Designing a minibinder against an HpcH/HpaI aldolase/citrate lyase domain

The target is an HpcH/HpaI aldolase/citrate lyase domain-containing protein from an Actinomycetes bacterium.

Target sequence: MGVLTPITVFGLIESSTAVVALINDSQIPSRVSRLALGMADLLHDLGVQTNTPGIFQDLAMASLVLASAVNTLSPPIASPHFTLRDSEGLRVSALRARSMGFGGQLCIHPEQIPVIKECFAVNADDQSWAQKVISHWNDLDNNKKGAIVVDGELVDEAMIKRARAILKLLA

The site includes the target's strand around F10, its loop around R31, and a strand, loop and helix running from G104 to F120. The binder has 79 residues.

Starting binder: MRESLPEDLKEALSELFEDLDDRKKLRVNIGPYFDENDVIVGDRSVELSGPITREDVEELAELIEEMDEDSDPVLIIVL

Predicted complex (target, then binder):
């Protein structure tokens, strides 16, 4: 009696055709659990420089975030930082992707991992907040779960969803 | 708990590929860890072009079997 490990499948968006398909709400294959961005190939397809942020990069990134939300996928995975031994550039890239709603970043070398993990890490205050909110929520009668107050702050369904996402990251 | 057998893995991969259209690229990210939640790290990838063959499935199964037991594979398909 064996148990198969599930195979995780990401969908890589790396062409203008794929970005436009996301914008047009084309179906994502049901086996795909997350989207990932191939910025280098996308920008090559468009003839755009790969080392400068710009409107096409932002459009592609936003398209992945929007498509992930509409399809109830986990947050998307950002394109790699293609400059080795550049921790500051990598940090800038990772923090920007996080601020746009990405949940992680591809890398091209194991040396990039500690920086990426730091940039996407949940800080102690967010962890404490999420644990407190979920504990309070779980203690409530289901008939009272509309909005709650935690530490004097109103917490609604959107904040509960955010707290759950934070705890999922810590798992 | 039983370990996954190579034949079970090959069957799962074959079923996955039958369910997908002809994809020209496939990447298997294998590394010291892939953070399935927020950070994905691949220190090995395999790119496949053309129709996926039985030999391709067998090679992928072998690569996945060589992974650290604490790592989970991630297949990246080009959409």
């Amino acid at each position: 009696m064996g148990v198969l490990t599930p195979i995780t499948v990401f969908g890589l968006i790396e062409s203008s055709t794929a970005v436009v398909a996301l914008i047009n709400d084309s179906q994502i294959p049901s086996r795909v659990s997350r989207l990932a961005l191939g910025m280098a190939d996308l920008l090559h397809d468009l003839g755009v420089q790969t080392n400068t942020p710009g409107i096409f990069q932002d459009l592609a990134m936003a398209s992945l975030v929007l498509a992930s939300a509409v399809n109830t996928l986990s947050p998307p995975i950002a394109s790699p930082h293609f400059t080795l031994r550049d921790s500051e550039g990598l940090r800038v890239s990772a923090l920007r992707a996080r601020s746009m709603g990405f949940g992680g970043q591809l890398c091209i070398h194991p040396e990039q991992i500690p920086v990426i993990k730091e940039c996407f890490a949940v800080n102690a205050d967010d962890q404490s907040w999420a644990q407190k909110v979920i504990s309070h929520w779980n203690d409530l009668d289901n008939n009272k779960k509309g909005a709650i107050v935690v530490d004097g702050e109103l917490v609604d369904e959107a904040m509960i969803k955010r707290a759950r996402a934070i705890l999922k990251l810590l798992a | 708990m039983r370990e996954s057998l190579p034949e079970d893995l090959k069957e799962a991969l074959s079923e996955l590929f039958e369910d997908l259209d002809d994809r020209k690229k496939l990447r298997v990210n294998i590394g010291p860890y892939f953070d399935e939640n927020d950070v994905i790290v691949g220190d090995r990838s395999v790119e496949l072009s053309g129709p996926i063959t039985r030999e391709d499935v067998e090679e992928l199964a072998e690569l996945i079997e060589e992974m650290d037991e604490d790592s989970d594979p991630v297949l990246i398909i080009v959409l």

All structures and outcomes here come from a prediction model, and real binding may differ. Each variant is compared with the working design, the best so far.

Q: What follows from L to A at position 75, in the binder's last strand, with L to Y at position 79, its end?

A: The variant is far inferior by the score. Binder L75 lay against target I7, and L79 against target G11, I13 and P29, both also making backbone hydrogen bonds. The variant cannot be placed reliably, and neither substitution can be singled out.

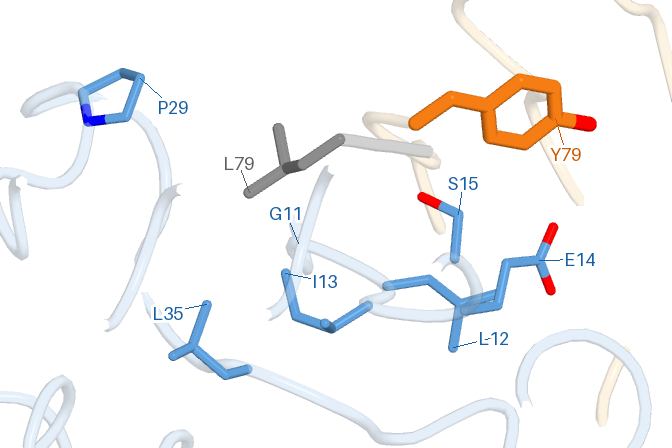
L to Y at position 79 near target G11, I13 and P29, with the old side chain gray, the new orange and the target blue. These views use one predicted model apiece and draw its polar contacts as dashes; the text follows the consensus of the predictions, so the two can differ.

Q: What about L to I at position 9, in the first helix, with Y to F at position 33, in the first strand?

A: The score is essentially unchanged. Position 9 loses its hold on target I7, while position 33, previously without a stable contact, grazes target F10.

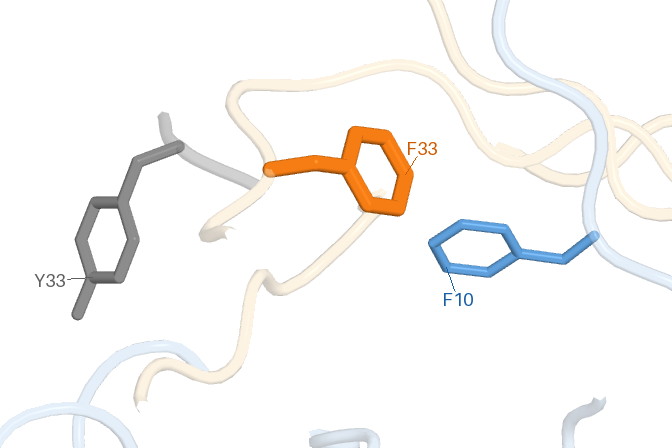
Y to F at position 33 beside target F10.

Q: How does the last strand take V to E at position 74 and L to I at position 75?

A: This variant is inferior by the score. The original residues covered target I7, T8 and F10, and the new binder's placement is uncertain. A charge beside F10 or altered branching beside I7 could be responsible.

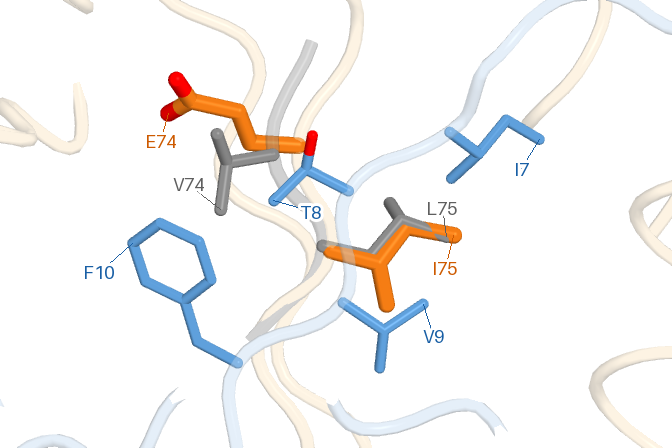
V to E at position 74 and L to I at position 75 near target I7 to F10.

Q: What happens with V to L at position 39, in the second strand, and L to H at position 75?

A: By the score, it is far inferior. Binder V39 met target I116 and L75 met target I7, but no dependable pose remains. All three variants replacing L75 lose ground, suggesting that leucine matters, though each carries a second substitution.

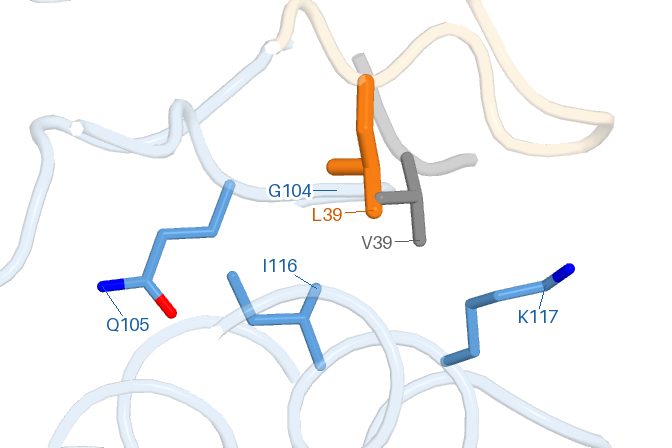
V to L at position 39 near target Q105 and I116.

Q: How does D to P at position 21, in a loop, fare with V to S at position 78, in the last strand?

A: The two designs score about level. Position 21 goes from no lasting contact to brushing target P29. Serine hydrogen-bonds to target E14, which valine simply rested against.

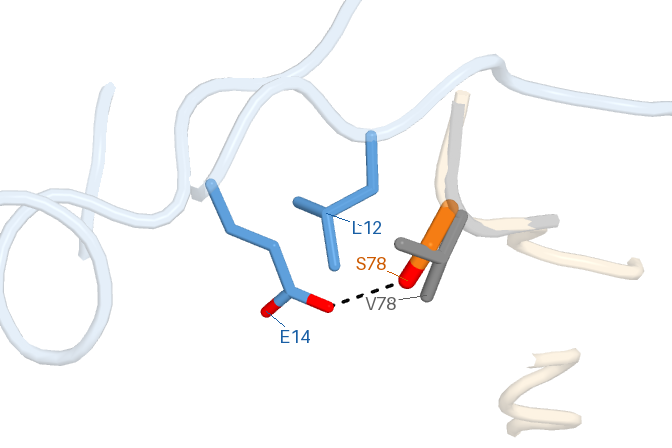
V to S at position 78 near target L12 and E14.

Q: And V to S at position 78 alone?

A: Again the score hardly moves. The hydrogen bond to target E14 reappears, perhaps worth only as much as the packing it replaces.

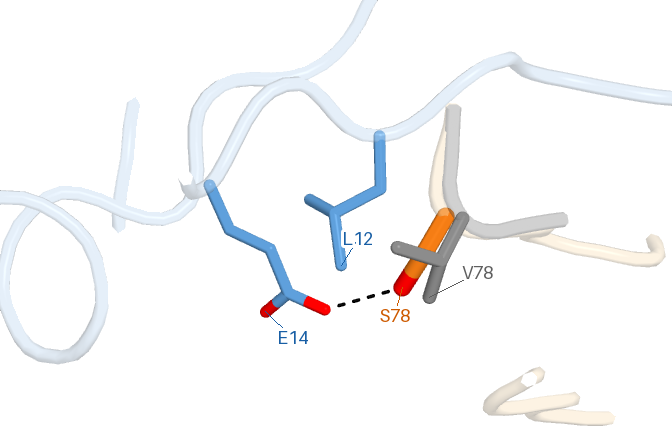
V to S at position 78 beside target L12 and E14.

Q: What comes of I to L at position 40, in the second strand, with V to P at loop position 41?

A: The variant is comparable by the score. Binder I40 contacted target F10 and L106, and V41 contacted target C107 and I113. Both replacements only skim C107, so the contacts do not explain the tie.

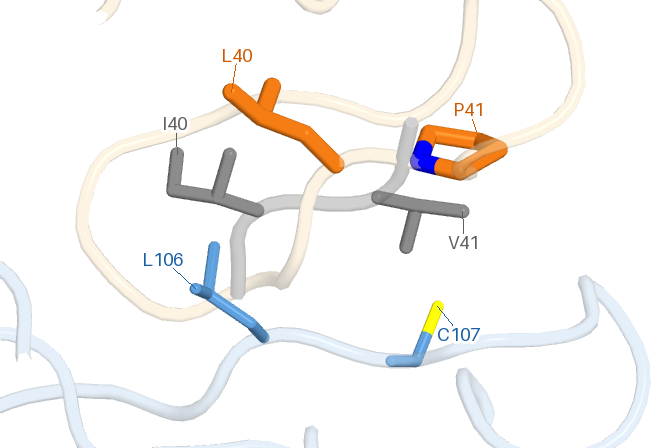
I to L at position 40 and V to P at position 41 near target L106 and C107.

Q: What does D to V at position 38, in the second strand, do alongside V to S at position 78?

A: The pair is superior by the score and enters the working design. Aspartate lay loosely near target I77 and G103 to Q105. The binder now shifts, and valine settles against target I113 and I116, a nonpolar surface that suits it. Binder S78 again bonds to target E14, but it was neutral alone, so valine probably drives the gain.

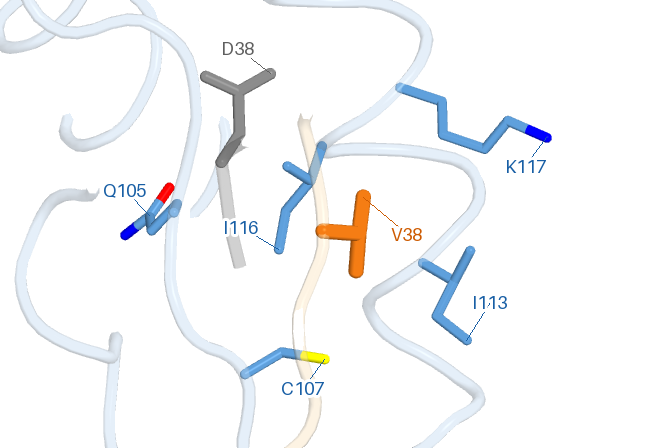
D to V at position 38 near target I113, I116 and K117.

Q: What about D to S at position 8, in the first helix?

A: It makes little difference to the score. Aspartate only grazed target T5, I7 and R31, and serine grazes the first two.

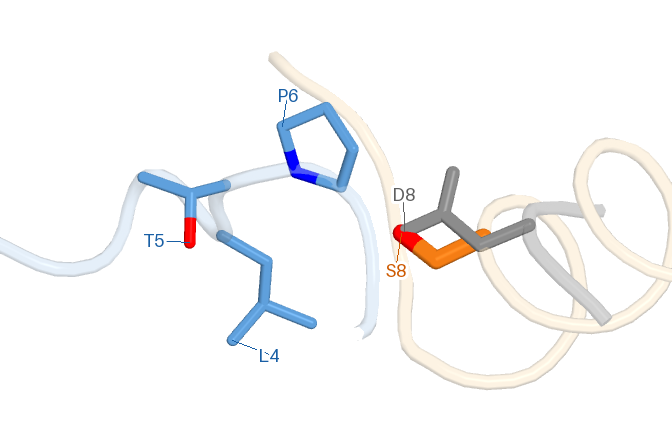
D to S at position 8 near target L4, T5 and P6.

Q: How does E to M at position 15, in the same helix, compare?

A: The score stays much the same. A salt bridge to target R31 gives way to packing against it, plausibly an even trade, since arginine offers both a charged tip and a nonpolar stem.

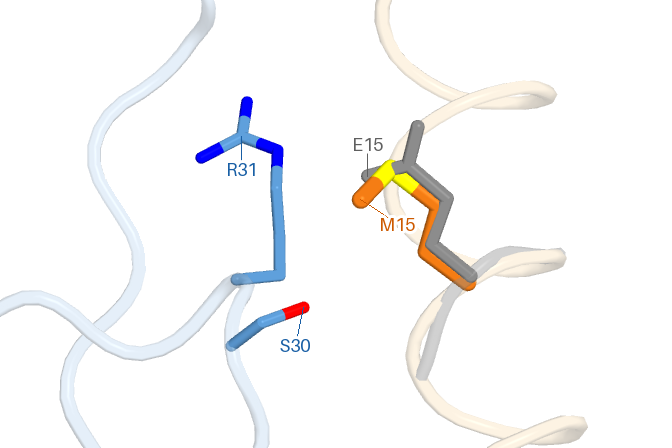
E to M at position 15 near target S30 and R31.

Q: What happens with I to L at position 40 by itself?

A: Superior by the score, this becomes the working design. Isoleucine touched target C107, P110 and I113, whereas leucine lies along C107, I108, H109 and P110. Binder V39 also gains a backbone hydrogen bond with target Q105. The earlier tie involved a different pose and a neighboring proline, either of which might have hidden the benefit.

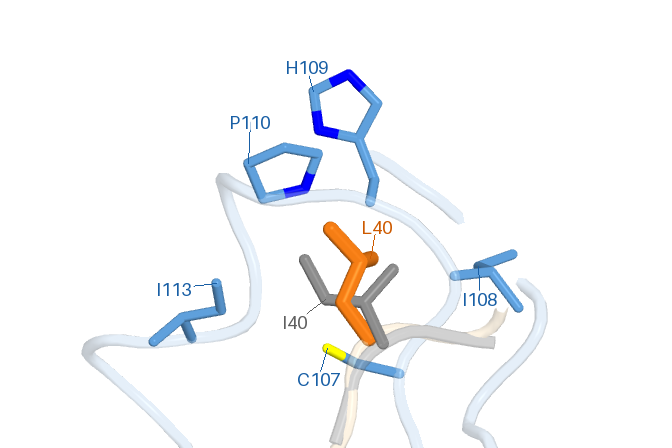
I to L at position 40 near target C107 to P110.

Q: What follows from L to V at position 9 with L to W at position 40?

A: The result is far inferior by the score. Valine still meets target I7, and tryptophan still spans target C107 to P110, but the binder's first helix loses contacts with target P29, S30 and R31. The bulky ring may displace the binder, although valine could contribute.

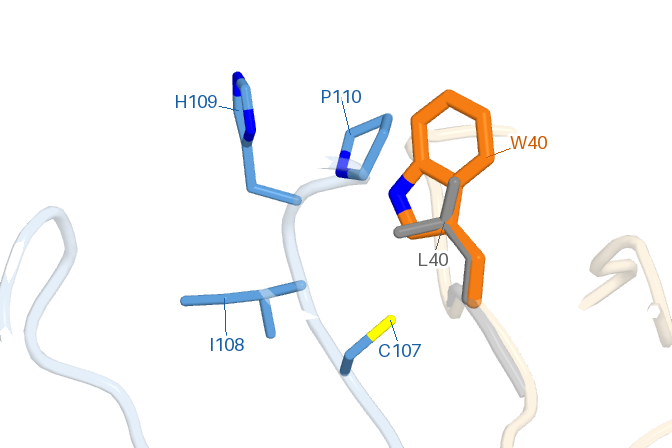
L to W at position 40 near target C107 to P110.

Q: And V to M at position 38?

A: Methionine is far inferior by the score. It keeps valine's contacts with target I116 and K117 but misses I113, and the salt bridge from binder D35 to target K117 disappears. A compact, branched side chain seems to fit better than a long, flexible one.

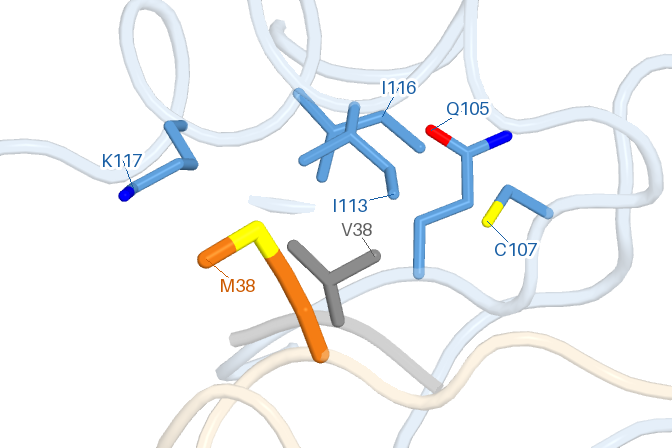
V to M at position 38 near target I113, I116 and K117.

Q: What does L to V at position 48, in the third strand, do?

A: It proves superior by the score and is kept. Neither residue holds a contact with the target, and binder I77 even loses its packing against target V9. The contacts leave this gain unexplained.

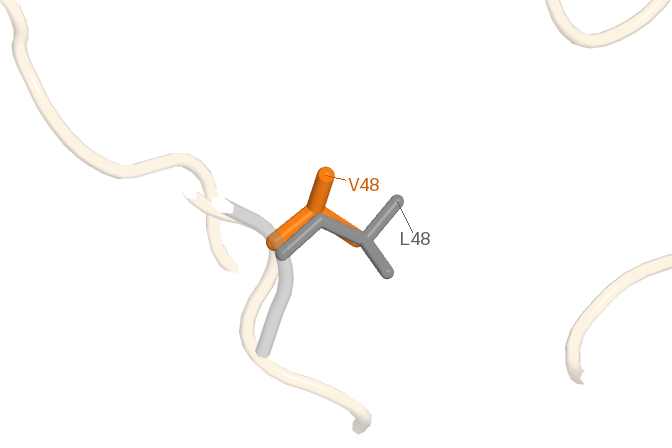
L to V at position 48, with no target residue near enough to draw.

Q: How does L to F at position 9 fare with I to K at position 64, in the second helix?

A: The combination is inferior by the score. Phenylalanine presses on target I7, which leucine only brushed in the working design, while lysine gives up isoleucine's light touch on I7. Binder D8 loses contacts with target P6 and I7. Either substitution could carry the cost.

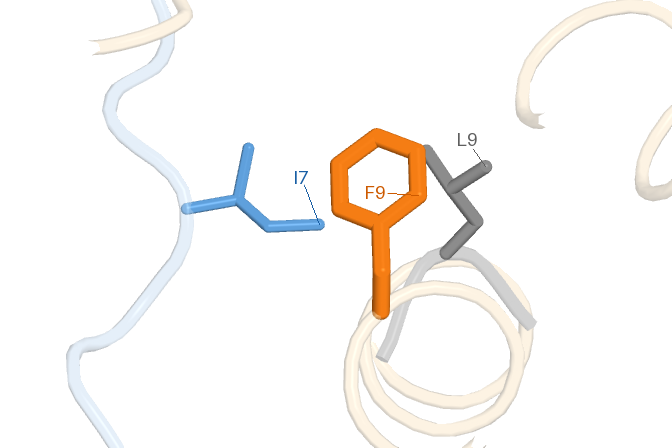
L to F at position 9 beside target I7.

Q: What about L to I at loop position 20 with V to K at position 74?

A: By the score, this variant is far inferior. Position 20 stays on target P29, while lysine keeps valine's contacts with target T8 and F10 but loses V9. Both charged replacements at position 74 occur in inferior variants, hinting at a nonpolar preference, though neither is tested alone.

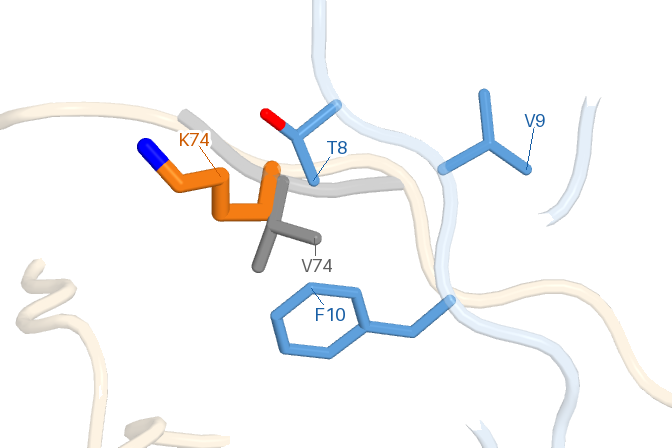
V to K at position 74 near target T8, V9 and F10.

Q: What comes of A to I at position 12, in the first helix, with Y to I at position 33?

A: The variant is superior by the score and is adopted. Alanine reached only target R31, whereas the larger isoleucine also reaches target I7. Position 33 stays on target F10 but loses its hydrogen bond to target R34. Binder E11 gains a salt bridge to target R31. Fuller nonpolar packing may help, but the credit cannot be divided.

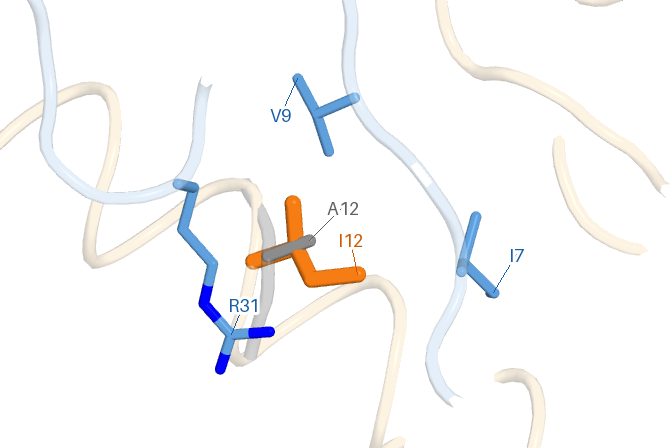
A to I at position 12 near target I7, V9 and R31.

This last variant is the best overall, far superior to the start by the score, with a confidently predicted interface. It carries I12, I33, V38, L40, V48 and S78.

Final binder: MRESLPEDLKEILSELFEDLDDRKKLRVNIGPIFDENVVLVGDRSVEVSGPITREDVEELAELIEEMDEDSDPVLIISL

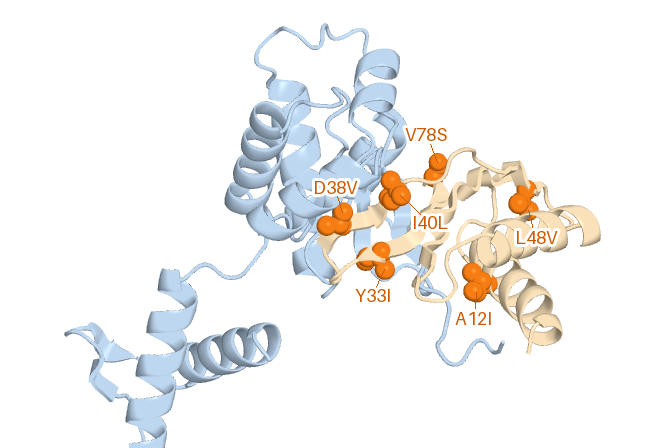
The final complex, with the target pale blue, the binder pale orange and side chains that differ from the start as orange spheres.

The predictions favor a binder that pairs backbones with two target strands: binder positions 75, 77 and 79 with target T8, F10 and L12, and binder positions 37, 39 and 41 with target Q105 and C107. The clearest side-chain preferences are a compact valine at binder position 38, against target I113 and I116, and leucine at position 40, along target C107 to P110. Less certainly, they favor nonpolar V74, L75 and L79 on the binder's last strand, and isoleucines at positions 12 and 33 facing target I7 and F10. Acidic binder residues complement target R31 and K117, although position 15 tolerates methionine, and position 78 accepts valine or serine.

The predictions argue against aspartate or methionine at binder position 38. On evidence from paired substitutions only, they also discourage tryptophan at position 40, a charge at position 74 and replacing L75.